Q: An arginine sticks out from a loop of this bacterial antitoxin, just past a helix rich in acidic residues and leucines. The binder is an antibody Fv, with heavy chain HC and light chain LC.

The target sequence is: MGTMEDRIIVNPKIMLGKPVIKGTRITVEVILEKLAAGFTKEEILLDYPRLTEKDVHAVLEYASKLVRKLEPPKYAQTPFAKISR

The starting antibody is: VH: EVQLQESGPGLVKPGGSLSLSCAASGFTFSSYRMSWVRQTPERGLEWVAYIISKGLTRYAPSTVKGRFTVSRDNAKNTLYLQMNSLTSEDTAVYYCAAIYSDNPGGFLYWGQGTLVTVSS VL: DIQMTQSPASLSASVGDRVTITCRASENIDNYLAWYQQKPGKSPKLLVYNADSLQEGVPSRFSGSGSGTDFSLTISSLQPEDFATYYCQHDYTAHITFGSGTKLEIK

Folding the sequences together gives this model.
Amino acid sequence: MGTMEDRIIVNPKIMLGKPVIKGTRITVEVILEKLAAGFTKEEILLDYPRLTEKDVHAVLEYASKLVRKLEPPKYAQTPFAKISR
Amino acid sequence: EVQLQESGPGLVKPGGSLSLSCAASGFTFSSYRMSWVRQTPERGLEWVAYIISKGLTRYAPSTVKGRFTVSRDNAKNTLYLQMNSLTSEDTAVYYCAAIYSDNPGGFLYWGQGTLVTVSS
Amino acid sequence: DIQMTQSPASLSASVGDRVTITCRASENIDNYLAWYQQKPGKSPKLLVYNADSLQEGVPSRFSGSGSGTDFSLTISSLQPEDFATYYCQHDYTAHITFGSGTKLEIK
């Protein structure tokens, strides 16, 4: 069953365990770095002919989930608990 | 039924120009990355260029000299190749070919090929 | 550029034989390797993608294997319609290249 989670793999024998797109040695990190440098999704797909739009979305989803795990509990607990007004 | 049909064969003198087109039917053209691939007996299959649905392009280094331009018109389901400053080394059968953008793994659909001959 | 070296350049075989054709990449291309069949006067036909995934509608006697730099296409029991030229192709980088081809002839 092809979910976005199934597109990103961590295997210690591939790229020293860095997250990669399944079936490749293309890391989540390198795609995020290109996006941060201002490359569009379309420019990435042009330079990596084996990638799909779903792969780029999976990279972003993976990064979002990782950041959520690191997010401080303070923000998650209290944005409306500090009653303003 | 999927079909890709290149324009008819062309004969041109060295230094001349030729435009090829490839009409597509039977599939959602905008869901495919399109490519030109050429073939000779002595050099075999040679990728020329490709273009993604949004119009960004890449060219083989041999065509990087600015002589070839690929374009597409998604409303007309047509792929184009403009060839300028042609030499005898450009003589080949030219194919248009398609890669499904959502599962790229190779050139899934091919046209029948059109012969381009560059000779004096 | 990544060079694709096919071998053998030609091969004679009989109906029923098991045939293996090889393709070697000059650099690691992971599994970004496709195989095509081309009969005289016809356009290429995709047989295998991702090195070992059989394209829909291709007979199961065809199989691909390999990863990295060494790849092969095997026909387990050769049929009369399998006499053709076979090409490998990588798309690991934006500069796509094909192998030089292996012509499979009837013995």
């Amino acid at each position: 069953m092809g979910t976005m989670e199934d597109r990103i793999i961590v295997n210690p024998k591939i790229m020293l365990g860095k997250p990669v797109i399944k079936g490749t040695r293309i890391t989540v990190e390198v795609i995020l770095e290109k996006l941060a440098a201002g490359f569009t999704k379309e420019e990435i797909l042009l330079d990596y002919p084996r990638l799909t739009e779903k792969d780029v979305h999976a990279v972003l989803e993976y990064a979002s989930k990782l950041v959520r795990k690191l997010e401080p509990p303070k923000y998650a607990q209290t944005p409306f608990a500090k009653i303003s007004r | 039924e999927v079909q890709l049909q290149e324009s008819g064969p062309g004969l041109v003198k060295p230094g001349g120009s030729l435009s090829l087109s490839c009409a597509a039917s039977g599939f959602t053209f905008s869901s495919y990355r399109m490519s030109w691939v050429r073939q000779t007996p002595e050099r075999g299959l040679e990728w020329v260029a490709y273009i993604i649905s949004k119009g960004l392009t890449r060219y083989a280094p041999s065509t990087v000299k600015g002589r070839f331009t690929v374009s597409r018109d998604n409303a007309k389901n047509t792929l184009y190749l403009q060839m300028n400053s042609l030499t005898s080394e450009d003589t080949a059968v030219y194919y248009c070919a398609a890669i499904y953008s959502d599962n790229p793994g190779g050139f899934l659909y091919w046209g029948q090929g059109t012969l381009v001959t560059v000779s004096s | 550029d990544i060079q694709m070296t096919q071998s053998p350049a030609s091969l004679s075989a009989s109906v029923g034989d098991r045939v293996t054709i090889t393709c070697r990449a000059s650099e690691n291309i992971d599994n970004y390797l496709a195989w095509y069949q081309q009969k005289p006067g016809k356009s290429p036909k995709l047989l295998v993608y991702n090195a070992d995934s059989l394209q829909e509608g291709v007979p199961s006697r065809f199989s691909g294997s390999g990863s990295g730099t060494d790849f092969s296409l095997t026909i387990s029991s050769l049929q009369p319609e399998d006499f053709a030229t076979y090409y490998c192709q990588h798309d690991y980088t934006a500069h796509i290249t094909f192998g030089s081809g292996t012509k499979l002839e009837i013995k």

How should I read the trials?

A: All structures and changes in binding here are computed, and none is measured. Each trial is compared with the baseline, the best design up to that point. Numbering is sequential along each chain, and residues without an HC or LC label belong to the target.

Q: What does HC T57->V do in CDR-H2?

A: The starting antibody has no reliable pose, so the threonine has no contacts to describe. With valine, predicted affinity is higher, and this becomes the baseline. The valine only grazes L46, which hardly explains the gain. Swapping a hydroxyl for a methyl may help the loop settle.

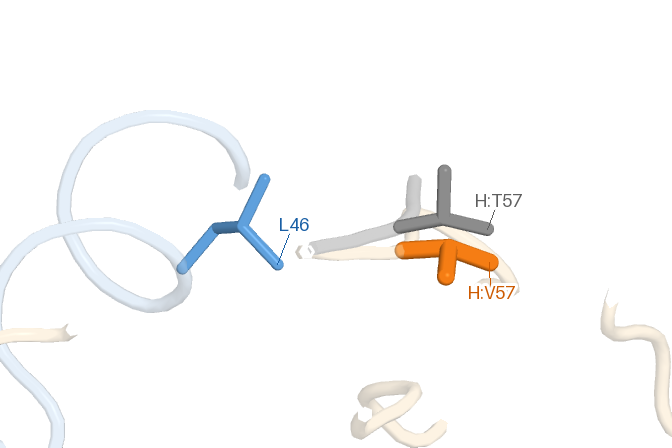
HC T57->V is shown near L46, with the old side chain gray, the new one orange and target residues blue. Throughout, dashed lines are the polar contacts of just the one model drawn; the text counts only contacts that most of the models share.

Q: And LC D91->N in CDR-L3?

A: The aspartate lies against R50 and forms a salt bridge with it. Its replacement is predicted to be neutral, so the baseline stands. Asparagine just brushes P49 and R50, and the backbone hydrogen bond from HC P104 to R50 also disappears. Neither polar contact seems essential.

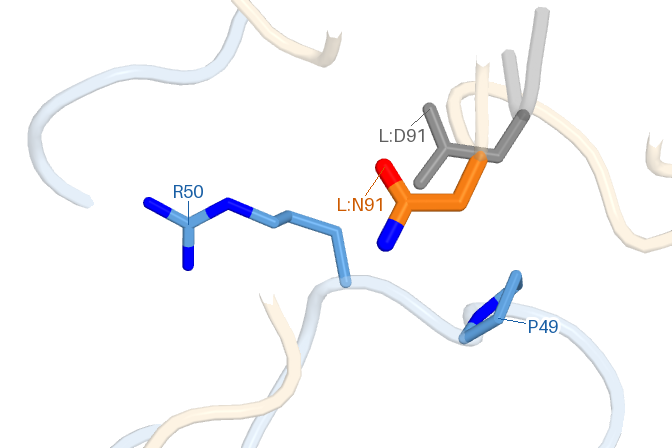
LC D91->N is shown with P49 and R50.

Q: What about HC I52->H + HC L56->V?

A: Both CDR-H2 residues rest on the helix, the isoleucine on E42 and L46, the leucine on E42, E43 and L46. The pair comes out behind in the prediction and is dropped. No dependable pose remains. A polar ring and a shorter side chain may cover L46 less well, but their effects cannot be separated.

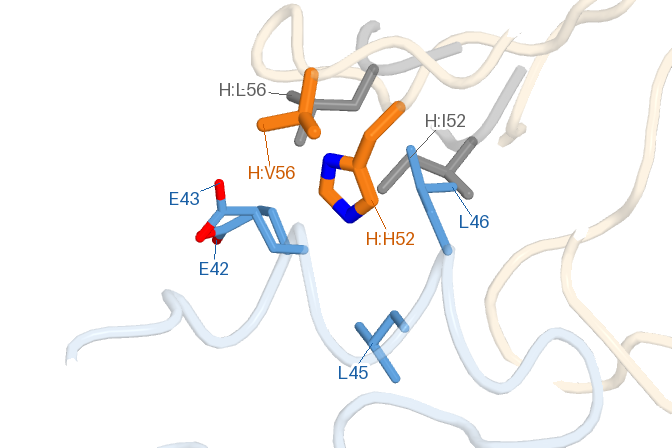
HC I52->H + HC L56->V is shown with E42, E43, L45 and L46.

Q: How does HC R33->E + HC L56->T fare?

A: HC R33, in CDR-H1, donates hydrogen bonds to the backbone of P49 and L51, while HC L56 covers E42, E43 and L46. Predicted affinity is far lower, and the pair is discarded. The antibody has no well-defined placement. Glutamate cannot donate to backbone carbonyls, and threonine offers less nonpolar surface, so either could be responsible.

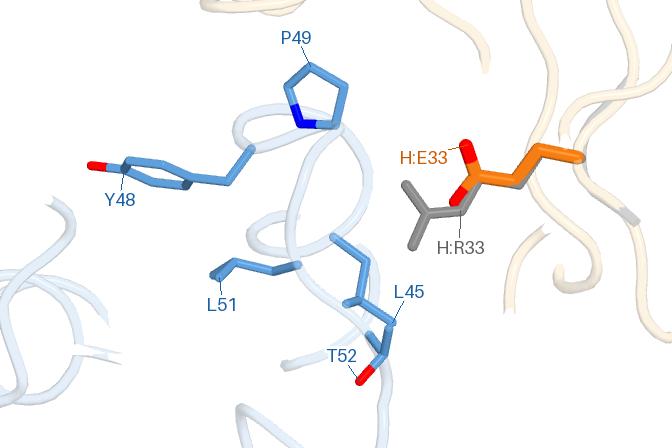
HC R33->E is laid onto the earlier design's pose, with L45, Y48, P49, L51 and T52.

Q: What happens with LC N50->D in CDR-L2?

A: The asparagine hydrogen-bonds to the target's R50. Predicted affinity is about the same, and asparagine stays. Aspartate turns the contact into a salt bridge, but the added attraction may be offset by the cost of stripping water from a charged group.

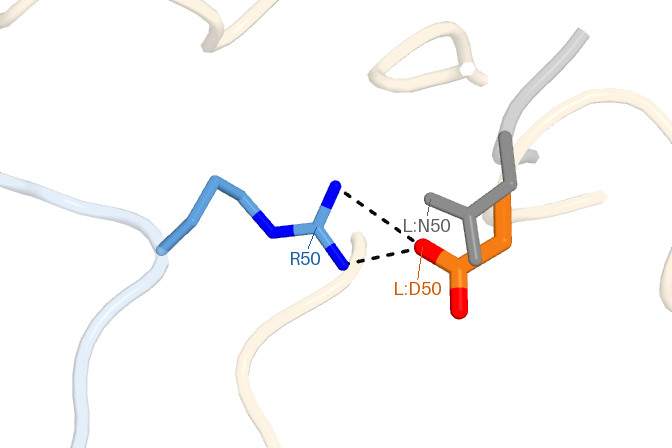
LC N50->D is shown with the target's R50.

Q: What does HC I52->L do?

A: The isoleucine sits against E42 and L46. The predicted effect is positive, and the mutation joins the baseline. Leucine lies on L45 and L46, so moving the branch one carbon outward appears to give a better hydrophobic fit. The gain comes even though HC K54 now sits near the like charge of K41.

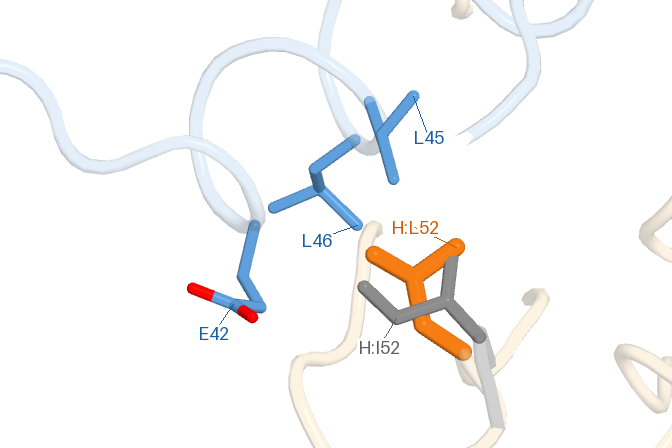
HC I52->L is shown with E42, L45 and L46.

Q: And HC P104->L in CDR-H3?

A: The proline presses against R50 and T52, and its backbone hydrogen-bonds to R50. This mutation is predicted to be deleterious and is not kept. Leucine makes only a glancing contact with R50. HC R33 gains a hydrogen bond to the L45 backbone, and both it and HC Y50 now lean on P49, without making up the loss. The compact proline ring probably fits here while also stiffening the loop.

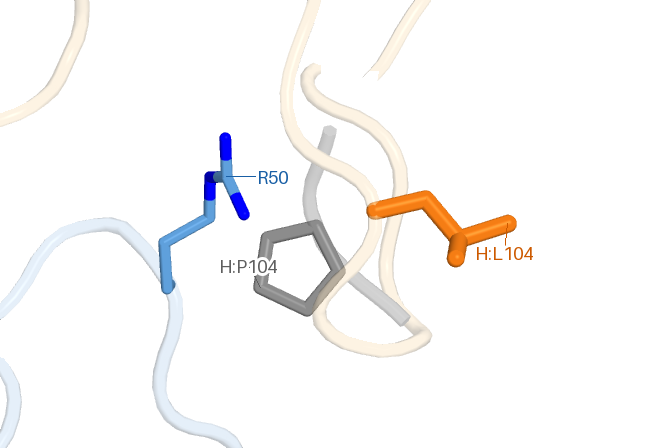
HC P104->L is shown with R50, the old binder laid onto the new pose.

Q: What about HC R58->G + LC D91->Y?

A: HC R58 lies along L46 and forms a salt bridge with D47, and LC D91 is paired with R50. The predicted effect is negative, leaving the baseline as it is. Glycine scarcely reaches L46, and tyrosine only skims P49 and R50. HC Y50 also loses its packing and backbone hydrogen bond at L46, and HC K54 its salt bridge with E42. The hold on the helix seems to loosen broadly, though neither mutation can be blamed alone.

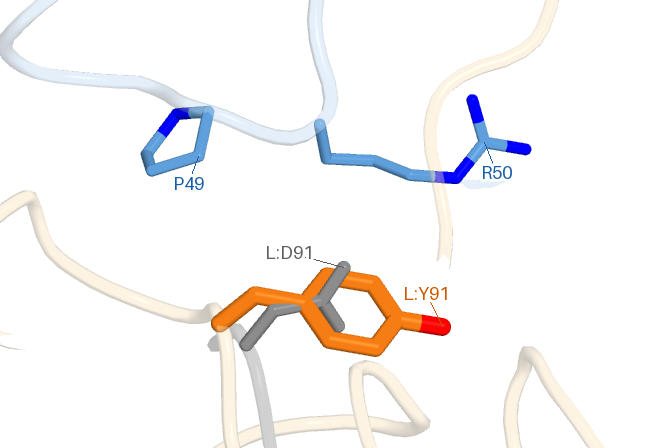
LC D91->Y is shown with P49 and R50.

Q: How does HC R33->L fare?

A: This replaces the arginine that bonds to the backbone of P49 and L51. It comes out far behind in the prediction and is rejected. No credible pose is found. Like the earlier glutamate, leucine has no side-chain donor, and this time the mutation stands alone. Arginine's reach and hydrogen bonds likely anchor the antibody on this loop.

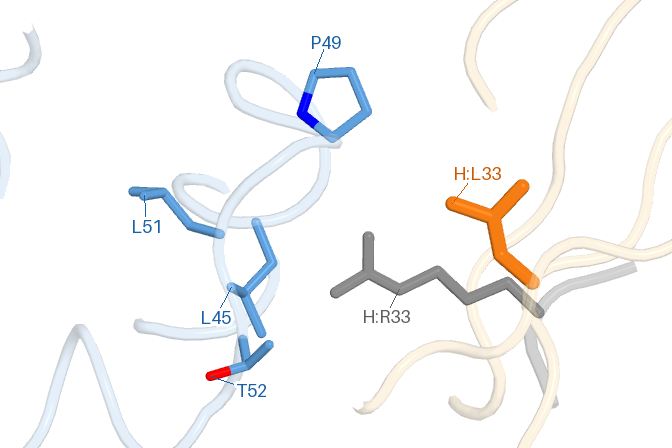
HC R33->L is shown with L45, P49, L51 and T52.

Q: What happens with HC P104->E + LC T93->W?

A: The proline contacts R50 and T52, while the CDR-L3 threonine lightly touches P49. Predicted affinity is much lower, so both original residues stay. The pose becomes too uncertain to read. Losing proline again may matter, as may forcing a large indole beside P49, and this trial cannot tell them apart.

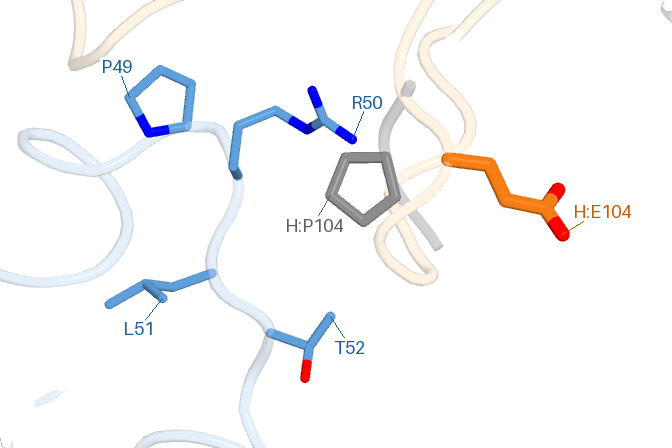
HC P104->E is laid onto the earlier design's pose, with P49, R50, L51 and T52.

Q: What does LC Y32->A + LC A94->S do?

A: The CDR-L1 tyrosine hydrogen-bonds to the G23 backbone and rests on T24 and R50. The CDR-L3 alanine sits against D47. The pair is predicted to be strongly beneficial and enters the baseline. The new alanine still touches R50, and the serine still touches D47. LC D30 gains a hydrogen bond to the R25 backbone and LC N31 one to R50, while LC D91 loses its packing and salt bridge with R50 and HC P104 its hydrogen bond. Removing the ring may let CDR-L1 move closer, but the credit belongs to the two mutations together.

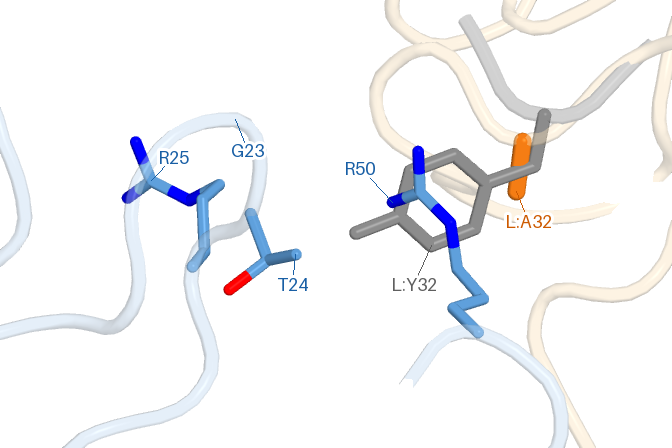
LC Y32->A is shown with G23, T24, R25 and R50.

Q: And LC N28->D, also in CDR-L1?

A: The asparagine has no lasting contact with the target. The variant comes out ahead in the prediction and is carried forward. Aspartate forms a salt bridge with R25, and LC D30 gains one with R50. An acidic loop plausibly complements these two arginines. Unlike the same swap at LC N50, this one creates a contact where there was none.

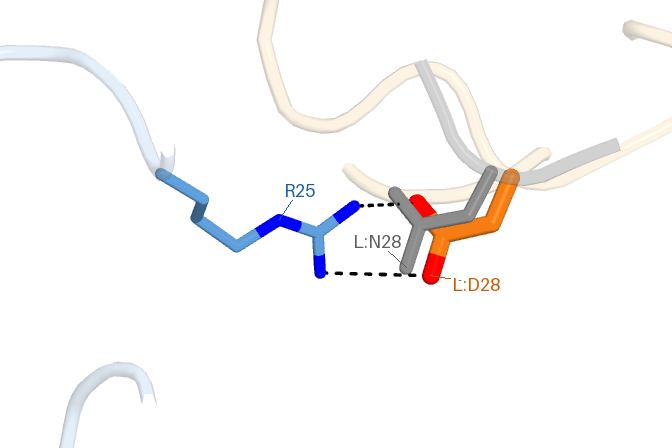
LC N28->D is shown with R25.

Q: What about HC D102->E in CDR-H3?

A: The aspartate only just reaches T52. The predicted effect is neutral, and the baseline is unchanged. The longer glutamate lies against the target's K54 without forming a salt bridge, and that peripheral contact seems to add little.

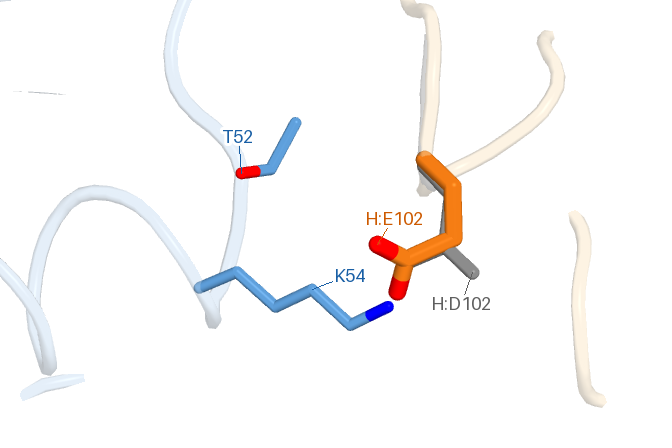
HC D102->E is shown with the target's T52 and K54.

Q: How does HC I99->T fare in the same loop?

A: The isoleucine makes no persistent contact with the target. Predicted affinity is lower, so isoleucine is retained. Threonine makes none either, which leaves the result unexplained by contacts. The larger nonpolar side chain might support CDR-H3 from within.

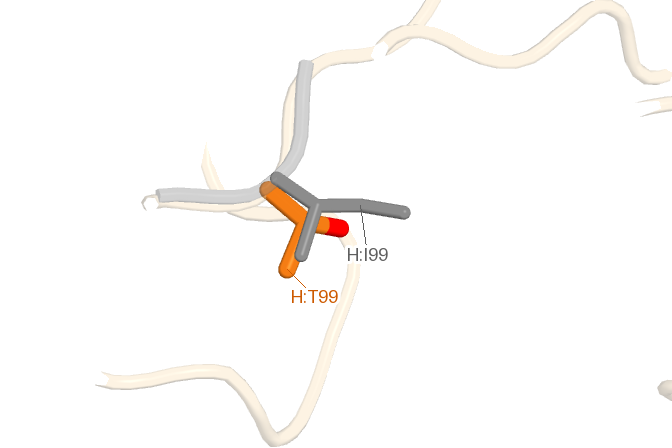
HC I99->T is shown, with no target residue close enough to be drawn.

Q: What happens with LC D91->E?

A: In the present baseline, the aspartate only brushes P49 and R50. The predicted effect is strongly negative, and the mutation is set aside. There is no trustworthy pose. Asparagine, of similar size, is tolerated in an earlier baseline, while tyrosine appears in a pair that falls behind. Size therefore probably matters more than charge here.

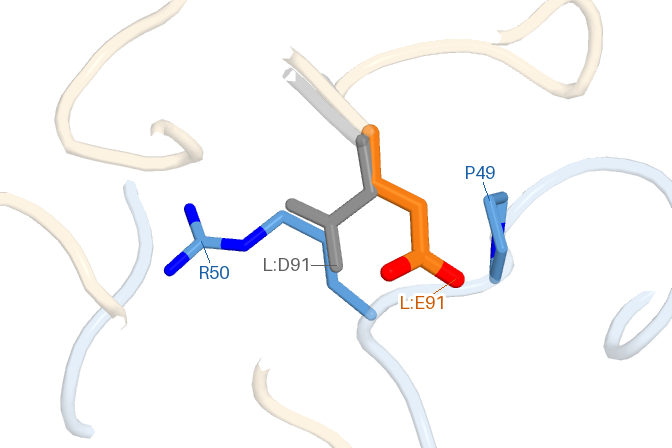
LC D91->E is shown with P49 and R50.

Q: Which design is best overall?

A: It carries HC I52->L + HC T57->V + LC N28->D + LC Y32->A + LC A94->S. It comes out far ahead of the start in the prediction, with a confidently modelled interface.

Its sequence is: VH: EVQLQESGPGLVKPGGSLSLSCAASGFTFSSYRMSWVRQTPERGLEWVAYILSKGLVRYAPSTVKGRFTVSRDNAKNTLYLQMNSLTSEDTAVYYCAAIYSDNPGGFLYWGQGTLVTVSS VL: DIQMTQSPASLSASVGDRVTITCRASEDIDNALAWYQQKPGKSPKLLVYNADSLQEGVPSRFSGSGSGTDFSLTISSLQPEDFATYYCQHDYTSHITFGSGTKLEIK

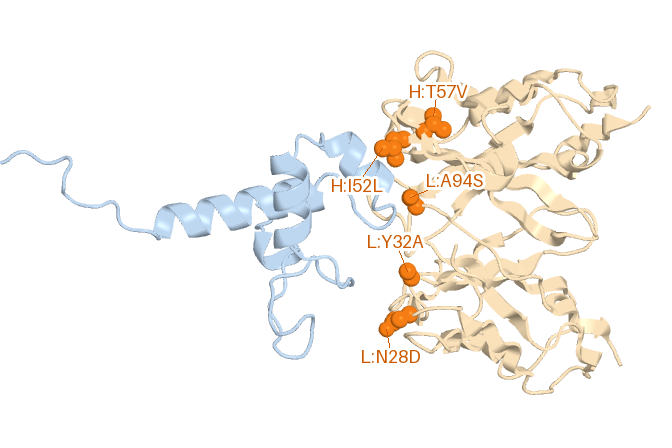
The whole final complex is shown, target pale blue and binder pale orange, with side chains that differ from the start as orange spheres.

Q: What does this target want from a binder?

A: The predictions favor nonpolar cover on the helix, with HC L52 on L45 and L46 and HC L56 on E42, E43 and L46. Beside them, HC Y50 bonds to the L46 backbone and HC R58 pairs with D47. On the following loop, they favor arginine at HC 33 to reach the backbone of P49 and L51, and proline at HC 104 against R50 and T52.

Around R25 and R50, they favor short acidic and polar side chains: LC D28 and LC D30 for salt bridges, LC N31 and LC N50 for hydrogen bonds. Alanine at LC 32 is favored together with serine at LC 94, and valine at HC 57 is preferred to threonine.

They argue against replacing HC R33 or HC P104, enlarging LC D91, or putting a polar residue in place of HC I99. Combinations that trim the side chains covering L46 also fall behind, and turning an existing hydrogen bond into a salt bridge need not raise predicted affinity.